# Tuning a minibinder against a Chromadorea peptidase

The target is a Peptidase_M1_N domain-containing protein from Chromadorea, possibly just one domain of it: MSTIRDKFEKLPELAKPSHYTITLAPDLSKFTFDGQETVDIEVCAFVDLCFILKPTNNLRLHASEINVKKASLILADGSELKNLEVQYDKKWTTITLDLRKEVSPQKARVCLDFVGELNDKMRGFYRSSYKDAAGNERFIASTQFESTYARLSFPCWDEPIYKAKFDISLIVDSNLTALSNMNAISETTTNGKKTVKYATTPLMSTYLVAFAVGDLEYIEDQTKSGCRMRLYTVPGKKEQGRFALELGTKAIDWYNEWFGIVCPLPKIDLLA

The starting design is an 80-residue minibinder: GKSSSSSKKDILAFLEFLEDLVDKYPDISIGILSQIVKAMHIISLGQFEEVFQEIFDFLDKKKSIEDFKEYLKELKKRYQ

A model of the two together, with the target as the first chain:
């Protein structure tokens, strides 16, 4: 088979993201998710051959199987380019935001409202089913983004070189577990829904972002450096995960010792 | 952040670490292994980016642990 990477078109160098703020509200009965994000960017249309920064009248980023409901750009002077037209390219899984004018190199903020689907294809932000103790079908939602599937969950510059920090919030039914990369820093419950906000991630690529939502239980351990380790499962399965938890904890200890570094993460969650 | 490239010596040492891990724990599922490798990547703060991407591309194929061991042996040859 020919290499799939030889056929990929890289994003044009029109902007560099630095910080995403993402809120996702998955619905495990409808198998959809609503999303809202802002992305702090530097508009920096750069022509490698000439080393000249140029204005751009568009921005292009990845989005796959996502319906953008609203798009705007907040400029450095605080003005807002509202109701931007969005053009979709299904071949390259991109969207292009038409700015309707030339925007000079500057700091800006992209604002997007969007809707996607919790697919059953084990890529992106997807659903998985299990049977509960009563025999009823139940679902969890989880992510698999490595290496090009974050764009199935949120619009992003989905190439490893575009590293950024991420502030994640999840809105879920209040009785469910919600997980992301970092530790929860706040949780607000209203009308049977809760909004869980997580700490800011370190600088990282989009495909390292993760979410999990469901009725989950866990077993717990700790690395030598004090990083909390958990292995989450659907109800009734947690003791079957003891081997995986022990392995994960030891592997992280080994890796820290081998590199001579202290783990920068407050916790690591594994989902069976 | 750091450059995406690393020395061949450092990459080989990392690949040997992964071989030892899989040899010691041959019953690990691909799914759990992938999550552990992902945590290692985040901890690495950008080191070994190219080799992590190759490993994730292989793991996405959902092959056996035995296939992954053979893959690691072949991958090491590229960095020797």
């Amino acid at each position: 088979m020919s290499t799939i990477r030889d056929k990929f078109e890289k994003l044009p160098e029109l902007a560099k993201p630095s910080h995403y703020t993402i809120t996702l509200a998955p619905d495990l009965s409808k198998f959809t998710f609503d999303g809202q994000e802002t992305v702090d960017i530097e508009v920096c249309a750069f022509v490698d051959l000439c080393f000249i920064l140029k204005p751009t009248n568009n921005l292009r980023l990845h989005a796959s199987e996502i319906n953008v409901k609203k798009a705007s750009l907040i400029l450095a002077d605080g003005s807002e380019l509202k109701n931007l037209e969005v053009q979709y390219d299904k071949k390259w899984t991109t969207i292009t935001l038409d700015l309707r004018k030339e925007v000079s190199p500057q700091k800006a903020r992209v604002c997007l409202d969007f809707v996607g689907e919790l697919n059953d294809k084990m890529r992106g932000f997807y659903r998985s089913s299990y049977k509960d103790a009563a025999g009823n079908e139940r679902f969890i939602a989880s992510t698999q983004f490595e290496s090009t599937y974050a764009r199935l969950s949120f619009p992003c510059w989905d190439e490893p070189i575009y590293k950024a920090k991420f502030d994640i919030s999840l809105i879920v039914d209040s009785n469910l577990t919600a997980l992301s990369n970092m530790n929860a820093i706040s949780e607000t419950t209203t009308n049977g829904k809760k909004t869980v906000k997580y700490a800011t991630t370190p600088l990282m690529s989009t495909y390292l972002v993760a979410f999990a939502v469901g009725d989950l239980e866990y077993i717990e351990d700790q690395t030598k450096s004090g990083c909390r380790m958990r292995l989450y499962t659907v109800p009734g399965k947690k003791e079957q995960g003891r081997f995986a938890l022990e392995l994960g904890t030891k592997a992280i200890d080994w890796y820290n010792e081998w590199f001579g570094i202290v783990c920068p993460l407050p916790k690591i969650d594994l989902l069976a | 952040g750091k450059s995406s490239s690393s020395s061949k010596k450092d990459i080989l040492a990392f690949l040997e670490f992964l071989e030892d891990l899989v040899d010691k724990y041959p019953d690990i599922s691909i799914g759990i292994l992938s999550q552990i490798v992902k945590a290692m990547h985040i901890i690495s703060l950008g080191q070994f980016e190219e080799v992590f991407q190759e490993i994730f591309d292989f793991l996405d194929k959902k092959k056996s642990i035995e296939d992954f061991k053979e893959y690691l042996k072949e991958l090491k040859k590229r960095y020797q």

The site centres on a target helix running through Leu247, Trp254, Tyr255 and Phe259. The binder's first helix lies along it, the second reaches across to target Leu208 and Leu270, and the third meets a more polar region around target Glu146 and Lys163.

All structures and outcomes here are computed, with a prediction standing in for an assay in every verdict.

## 1. Positions 20, 40 and 49

The first swaps are p.Asp20Asn, p.Met40Ala and p.Glu49Tyr. Binder Asp20 has no steady contact, Met40 packs against target Ala251 and Tyr255, and Glu49 makes a salt bridge to target Lys163 and a hydrogen bond to Tyr207.

The set is predicted to be harmful. Asn20 reaches target Trp254 and Trp258, but Ala40 keeps only Tyr255, and Tyr49 trades its polar bonds for packing on Pro160. Those losses may outweigh the gain.

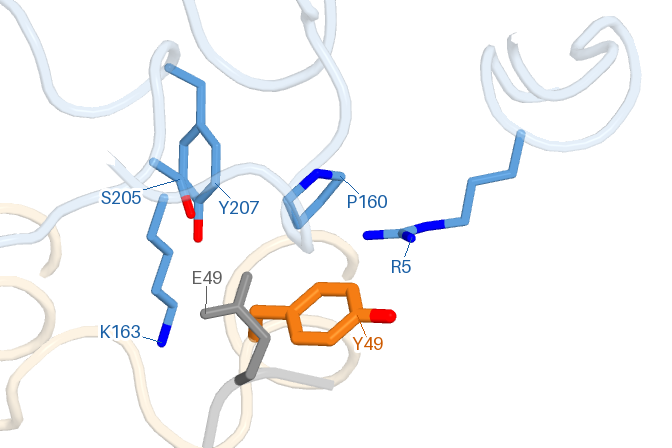
The p.Glu49Tyr swap near target Pro160, Lys163 and Tyr207, with the old side chain gray, the new one orange and target residues blue. The close-ups each come from a single predicted structure, whose polar contacts are dashed; only those that persist from model to model count as bonds in the text.

## 2. Positions 35, 48 and 52

This step combines p.Gln35His, p.Phe48Leu and p.Phe52Gln. Binder Gln35 rests on target Leu270 and Leu271, hydrogen-bonding to the latter's backbone. Phe48 touches target Phe259, and Phe52 grazes Tyr255.

The predicted effect is harmful. The binder shifts, His35 touches target Ala272 instead, Leu48 keeps Phe259, and Gln52 finds no stable partner. Either the lost backbone bond or the missing aromatic bulk could be responsible.

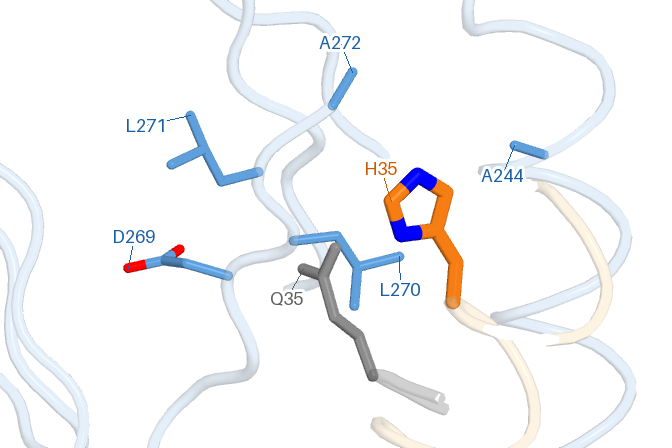
The p.Gln35His swap beside target Leu270, Leu271 and Ala272.

## 3. Position 21

Binder Leu21, which sits against target Leu247, undergoes p.Leu21Ile.

This is predicted to be harmless. Ile21 keeps the same partner, so the spot seems to accept either branching pattern.

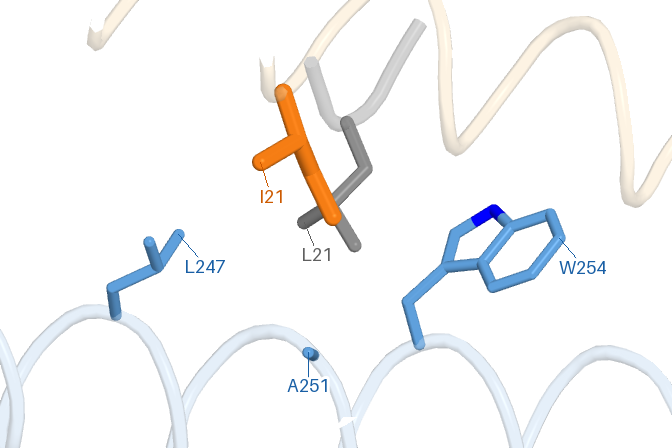
The p.Leu21Ile swap near target Leu247, Ala251 and Trp254.

## 4. Position 24

The lone swap p.Lys24Ile replaces a first-helix residue with no lasting target contact.

It comes out as harmless in the prediction. Ile24 only brushes target Trp254, probably burying too little surface to matter.

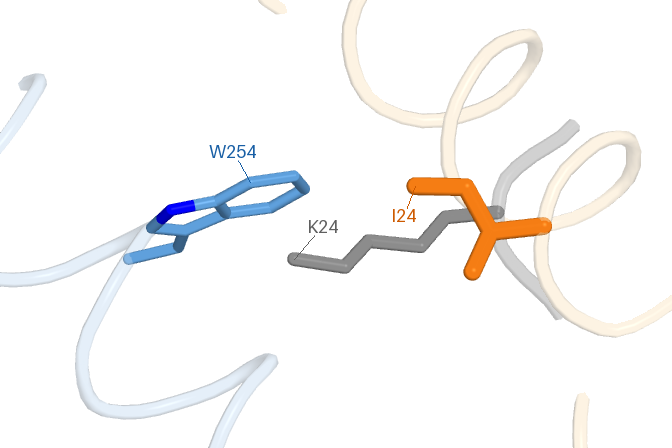
The p.Lys24Ile swap beside target Trp254.

## 5. Positions 42, 43 and 53

Next come p.Ile42Lys, p.Ile43Arg and p.Gln53Tyr. Binder Ile42 touches target Leu208 and Leu265, Ile43 nestles among Ile252, Tyr255, Ile261, Cys263 and Pro264, and Gln53 meets Pro160.

Together they are predicted to be harmless, although the binder shifts. Lys42 makes only light contact, and Tyr53 moves to target Ser147 and Tyr207. Arg43 keeps the old packing and hydrogen-bonds to target Asn256 and the Ile261 backbone. Its long stem plausibly substitutes for isoleucine while its tip finds polar partners.

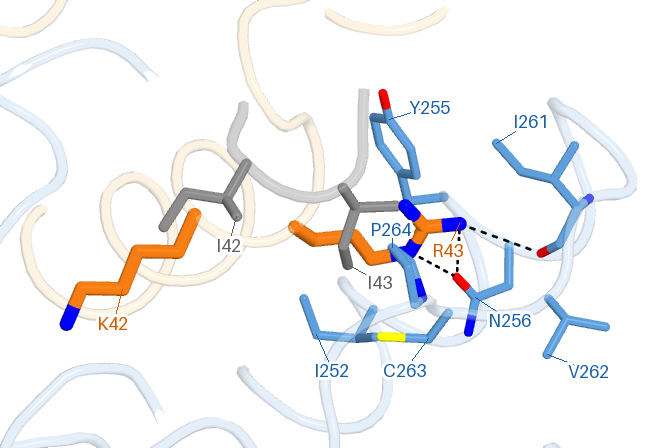
The p.Ile43Arg and p.Ile42Lys swaps near target Tyr255, Asn256, Ile261 and Pro264.

## 6. Positions 44, 47 and 56

Here the swaps are p.Ser44Trp, p.Gln47Tyr and p.Phe56Lys. Binder Ser44 hydrogen-bonds to target Tyr255, Gln47 skims Phe259, and Phe56 lies against Glu146 and Tyr207.

The combination is predicted to be very harmful. Lys56 gains a salt bridge to target Glu146 but leaves Tyr207, and Tyr47 holds no contact. Trp44 packs on target Tyr255 and Phe259 without the hydrogen bond, while binder Phe48 loses Phe259. Crowding by tryptophan is a possible cause, though it is not isolated.

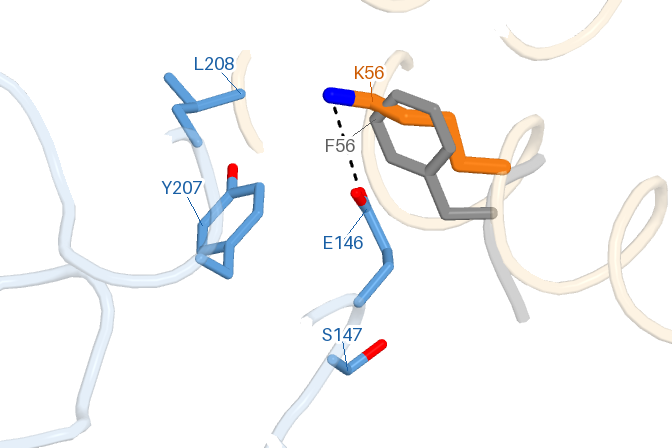
The p.Phe56Lys swap near target Glu146 and Tyr207.

## 7. Positions 41, 56 and 57

This step brings p.His41Tyr, p.Phe56Val and p.Asp57Tyr. Binder His41 hydrogen-bonds to target Tyr207 and packs against it and Leu208. Phe56 touches target Glu146 and Tyr207, while Asp57 bonds to Arg5 and Ser147.

The changes are predicted to be harmless. Tyr41 and Val56 preserve their predecessors' contacts, which may explain the tolerance. Tyr57 merely rests on target Ser147, suggesting the Arg5 salt bridge is dispensable.

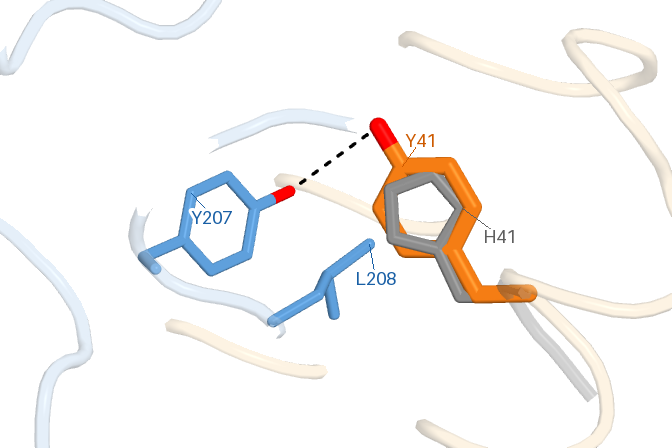
The p.His41Tyr swap beside target Tyr207 and Leu208.

## 8. Positions 49, 56 and 57

The swaps p.Glu49Met, p.Phe56Asn and p.Asp57Gly all fall in the third helix. They replace the binder's salt-bridge partners for target Lys163 and Arg5, and the ring against Glu146 and Tyr207.

The prediction is again harmless. Met49 grazes target Lys163, Asn56 keeps Glu146, and Gly57 hardly reaches it. These polar bonds apparently add little, which weakens the case against losing Glu49 in step 1.

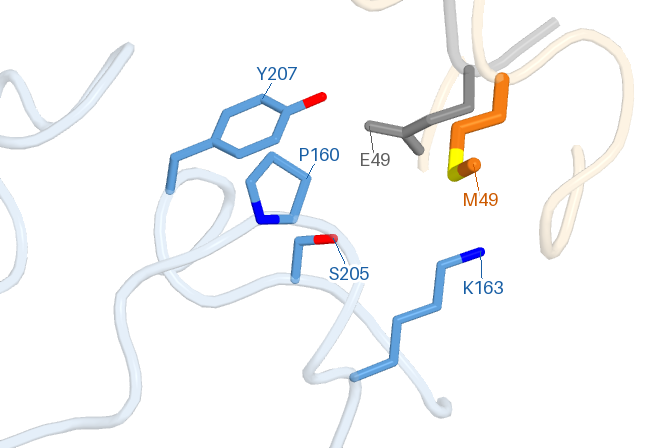
The p.Glu49Met swap near target Pro160, Lys163 and Tyr207.

## 9. Positions 14, 35 and 60

Now p.Phe14Leu joins p.Gln35Arg and p.Asp60Glu. Binder Phe14 packs on target Tyr255, Gln35 holds Leu270 and Leu271, and Asp60 bonds to Arg123 and Tyr149.

This trio is predicted to be harmful. Leu14 and Glu60 make only glancing contacts, and Arg35 keeps the backbone bond to target Leu271 but loses Leu270. Both replacements of Gln35 accompany a setback, hinting that glutamine fits best, though neither is tested alone.

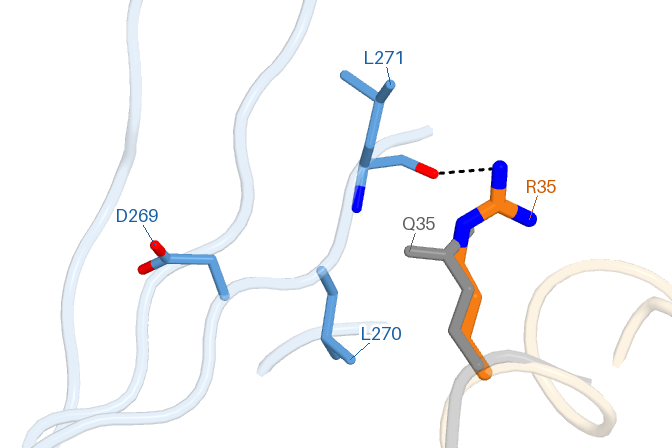
The p.Gln35Arg swap beside target Asp269, Leu270 and Leu271.

## 10. Positions 36, 49 and 53

The swaps are p.Ile36Lys, p.Glu49Leu and p.Gln53Asn. Binder Ile36 lies on target Leu247 and Gly248, Glu49 bonds to Lys163 and Tyr207, and Gln53 touches Pro160.

The result is predicted to be severely harmful. The binder cannot be placed reliably, so there are no new contacts to read. Since positions 49 and 53 have tolerated other changes, the likeliest culprit is Lys36, whose charge would face a nonpolar surface.

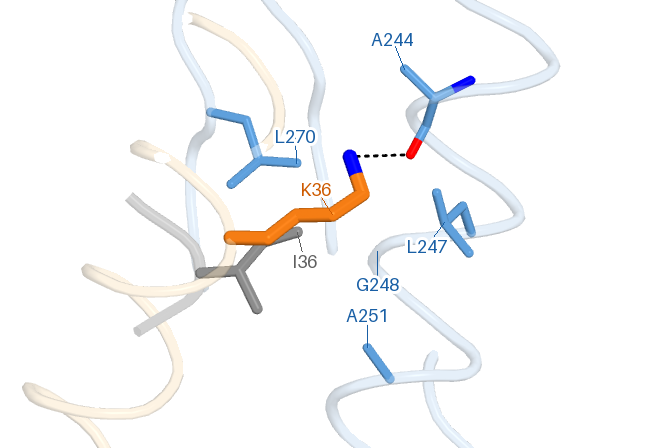
The p.Ile36Lys swap near target Leu247, Gly248 and Leu270.

## 11. Position 20

With the starting sequence still the best design so far, p.Asp20Ala replaces a residue lacking any steady target contact.

The swap is predicted to be helpful and is carried forward. Ala20 packs against target Trp254 and Trp258, and binder Phe14 and Phe17 gain contacts with target Phe259 and Trp258, respectively. Removing a charge beside these rings probably lets the helix settle against them. Asn20 reached the same tryptophans in step 1, where its companions may have masked a benefit.

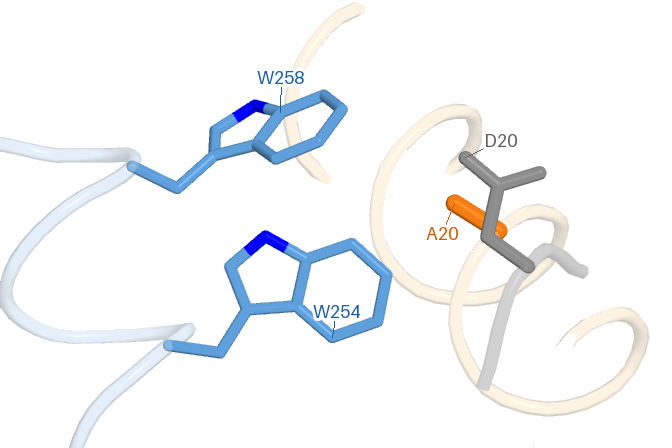
The p.Asp20Ala swap beside target Trp254 and Trp258.

## 12. Positions 20, 21 and 60

The new best design so far receives p.Ala20Phe, p.Leu21Phe and p.Asp60Ser. Binder Ala20 touches target Trp254 and Trp258, Leu21 now meets Ala251 and Trp254, and Asp60 pairs with Arg123.

These are predicted to be harmless but bring no gain, so none is kept. Both phenylalanines retain the existing partners, while Ser60 loses contact. Position 20 seems to care more about shedding its charge than about size.

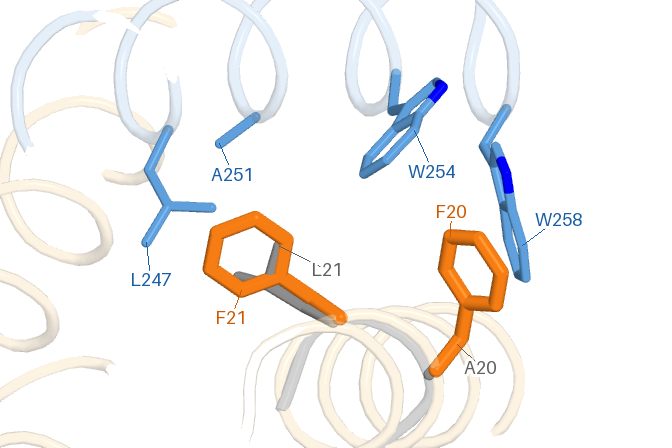
The p.Leu21Phe and p.Ala20Phe swaps near target Ala251, Trp254 and Trp258.

## 13. Positions 13, 14 and 36

This step combines p.Ala13Lys, p.Phe14Leu and p.Ile36Leu. In the best design so far, binder Ala13 touches target Phe259, Phe14 meets Tyr255 and Phe259, and Ile36 contacts only Gly248.

The set is predicted to be helpful, and all three swaps are kept. Lys13 packs on target Trp258 and Phe259 and hydrogen-bonds with Trp258, while Leu14 preserves its position's contacts. Leu36 adds target Ile252 and Leu270, perhaps because branching farther from the backbone fills the space better. No single swap can claim the credit.

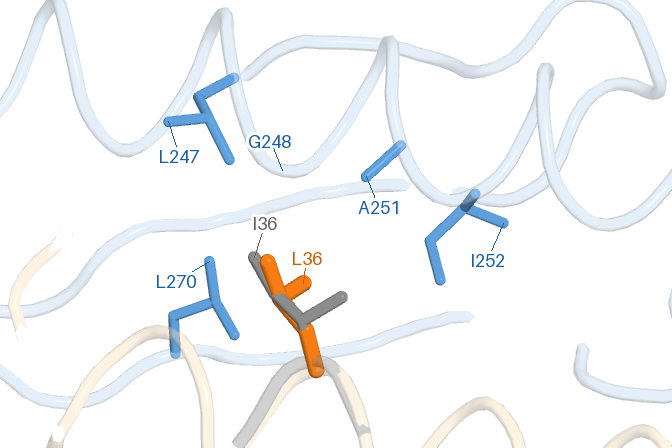
The p.Ile36Leu swap among target Gly248, Ile252 and Leu270.

## 14. Positions 3, 17 and 36

Next are p.Ser3Arg, p.Phe17Leu and the reversion p.Leu36Ile. Binder Ser3 is off the interface, Phe17 lies against target Trp254, Tyr255 and Trp258, and Leu36 spans Gly248, Ile252 and Leu270.

The predicted outcome is harmful. Arg3 stays unengaged and Leu17 keeps its partners, but Ile36 loses target Ile252 and Leu270. That supports leucine at 36, although losing the ring at 17 could also matter.

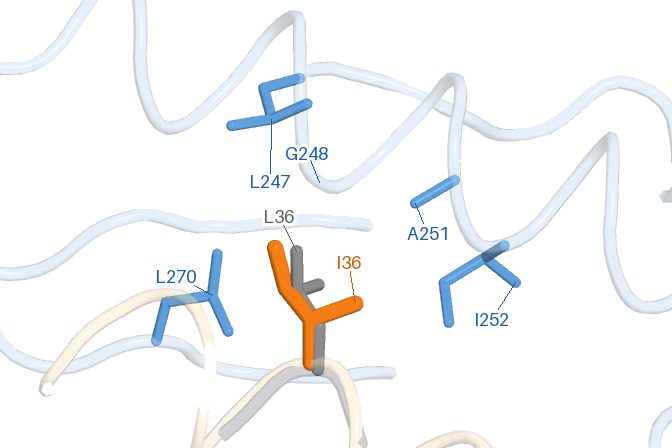
The p.Leu36Ile swap among target Gly248, Ile252 and Leu270.

## 15. Positions 17, 56 and 57

Here p.Phe17Tyr accompanies p.Phe56Leu and p.Asp57Tyr. Binder Phe17 sits on target Trp254, Tyr255 and Trp258, Phe56 touches Glu146 and Tyr207, and Asp57 hydrogen-bonds to Ser147.

The changes are predicted to be harmless, with no improvement to keep. Tyr17 adds a hydrogen bond to the target Ala251 backbone, Leu56 loosens, and Tyr57 reaches target Ile4 and Lys7. Retaining the aromatic packing at 17 may be what counts.

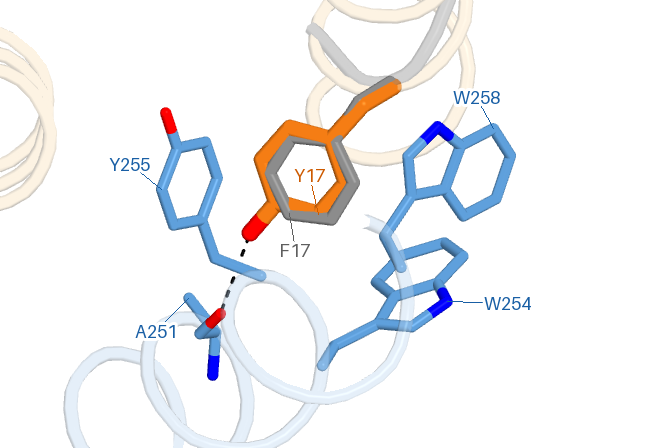
The p.Phe17Tyr swap near target Ala251, Trp254, Tyr255 and Trp258.

## 16. Positions 41, 56 and 60

The swaps are p.His41Gln, p.Phe56Asn and p.Asp60Ala. Binder His41 engages target Tyr207 and Leu208, Phe56 meets Glu146 and Tyr207, and Asp60 pairs with Arg123.

Predicted to be harmless, they leave the best design so far in place. Gln41 keeps the hydrogen bond to target Tyr207, Asn56 packs on that ring, and Ala60 gives up the salt bridge. Position 41 apparently accepts several hydrogen-bonding side chains.

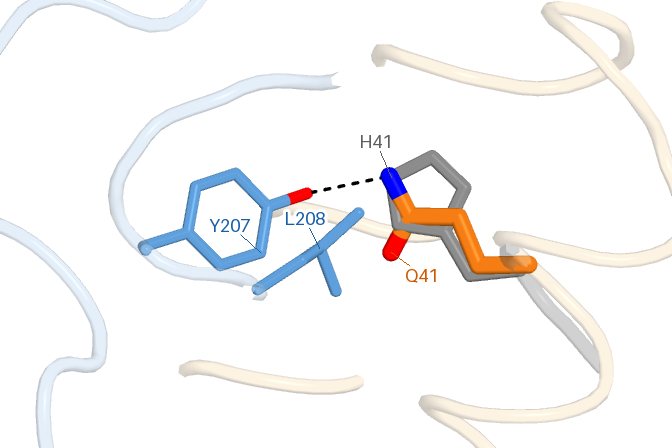
The p.His41Gln swap beside target Tyr207 and Leu208.

## What the predictions favor

The overall best comes from step 13 and carries p.Ala13Lys, p.Phe14Leu, p.Asp20Ala and p.Ile36Leu. It has a confidently modelled interface and is predicted to be far better than the start.

Its sequence is: GKSSSSSKKDILKLLEFLEALVDKYPDISIGILSQLVKAMHIISLGQFEEVFQEIFDFLDKKKSIEDFKEYLKELKKRYQ

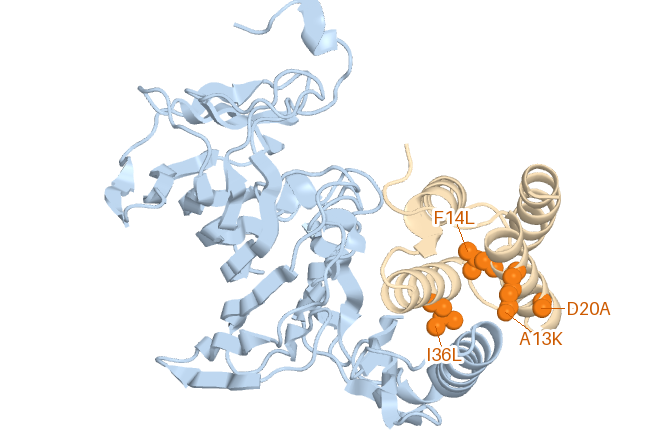
The final complex, with the target pale blue, the binder pale orange and side chains that differ from the start as orange spheres.

The predictions favor close packing against target Trp254, Tyr255, Trp258 and Phe259. On the binder, that means an uncharged residue at 20, the only isolated gain, with a hydrophobic one at 21 and probably an aromatic ring at 17. Lys13 and Leu14 suit this surface as part of a group.

In the second helix, they favor leucine at 36, reaching target Ile252 and Leu270. Position 43 appears to want a substantial aliphatic portion, and 41 a hydrogen-bond partner for target Tyr207. Gln35, Met40 and Ser44 are worth keeping, on less direct evidence.

Binder positions 49, 53, 56, 57 and 60 accept varied substitutions, and their salt bridges seem optional. Avoid aspartate at 20, and treat lysine at 36 and tryptophan at 44 as the main suspects in the largest predicted losses.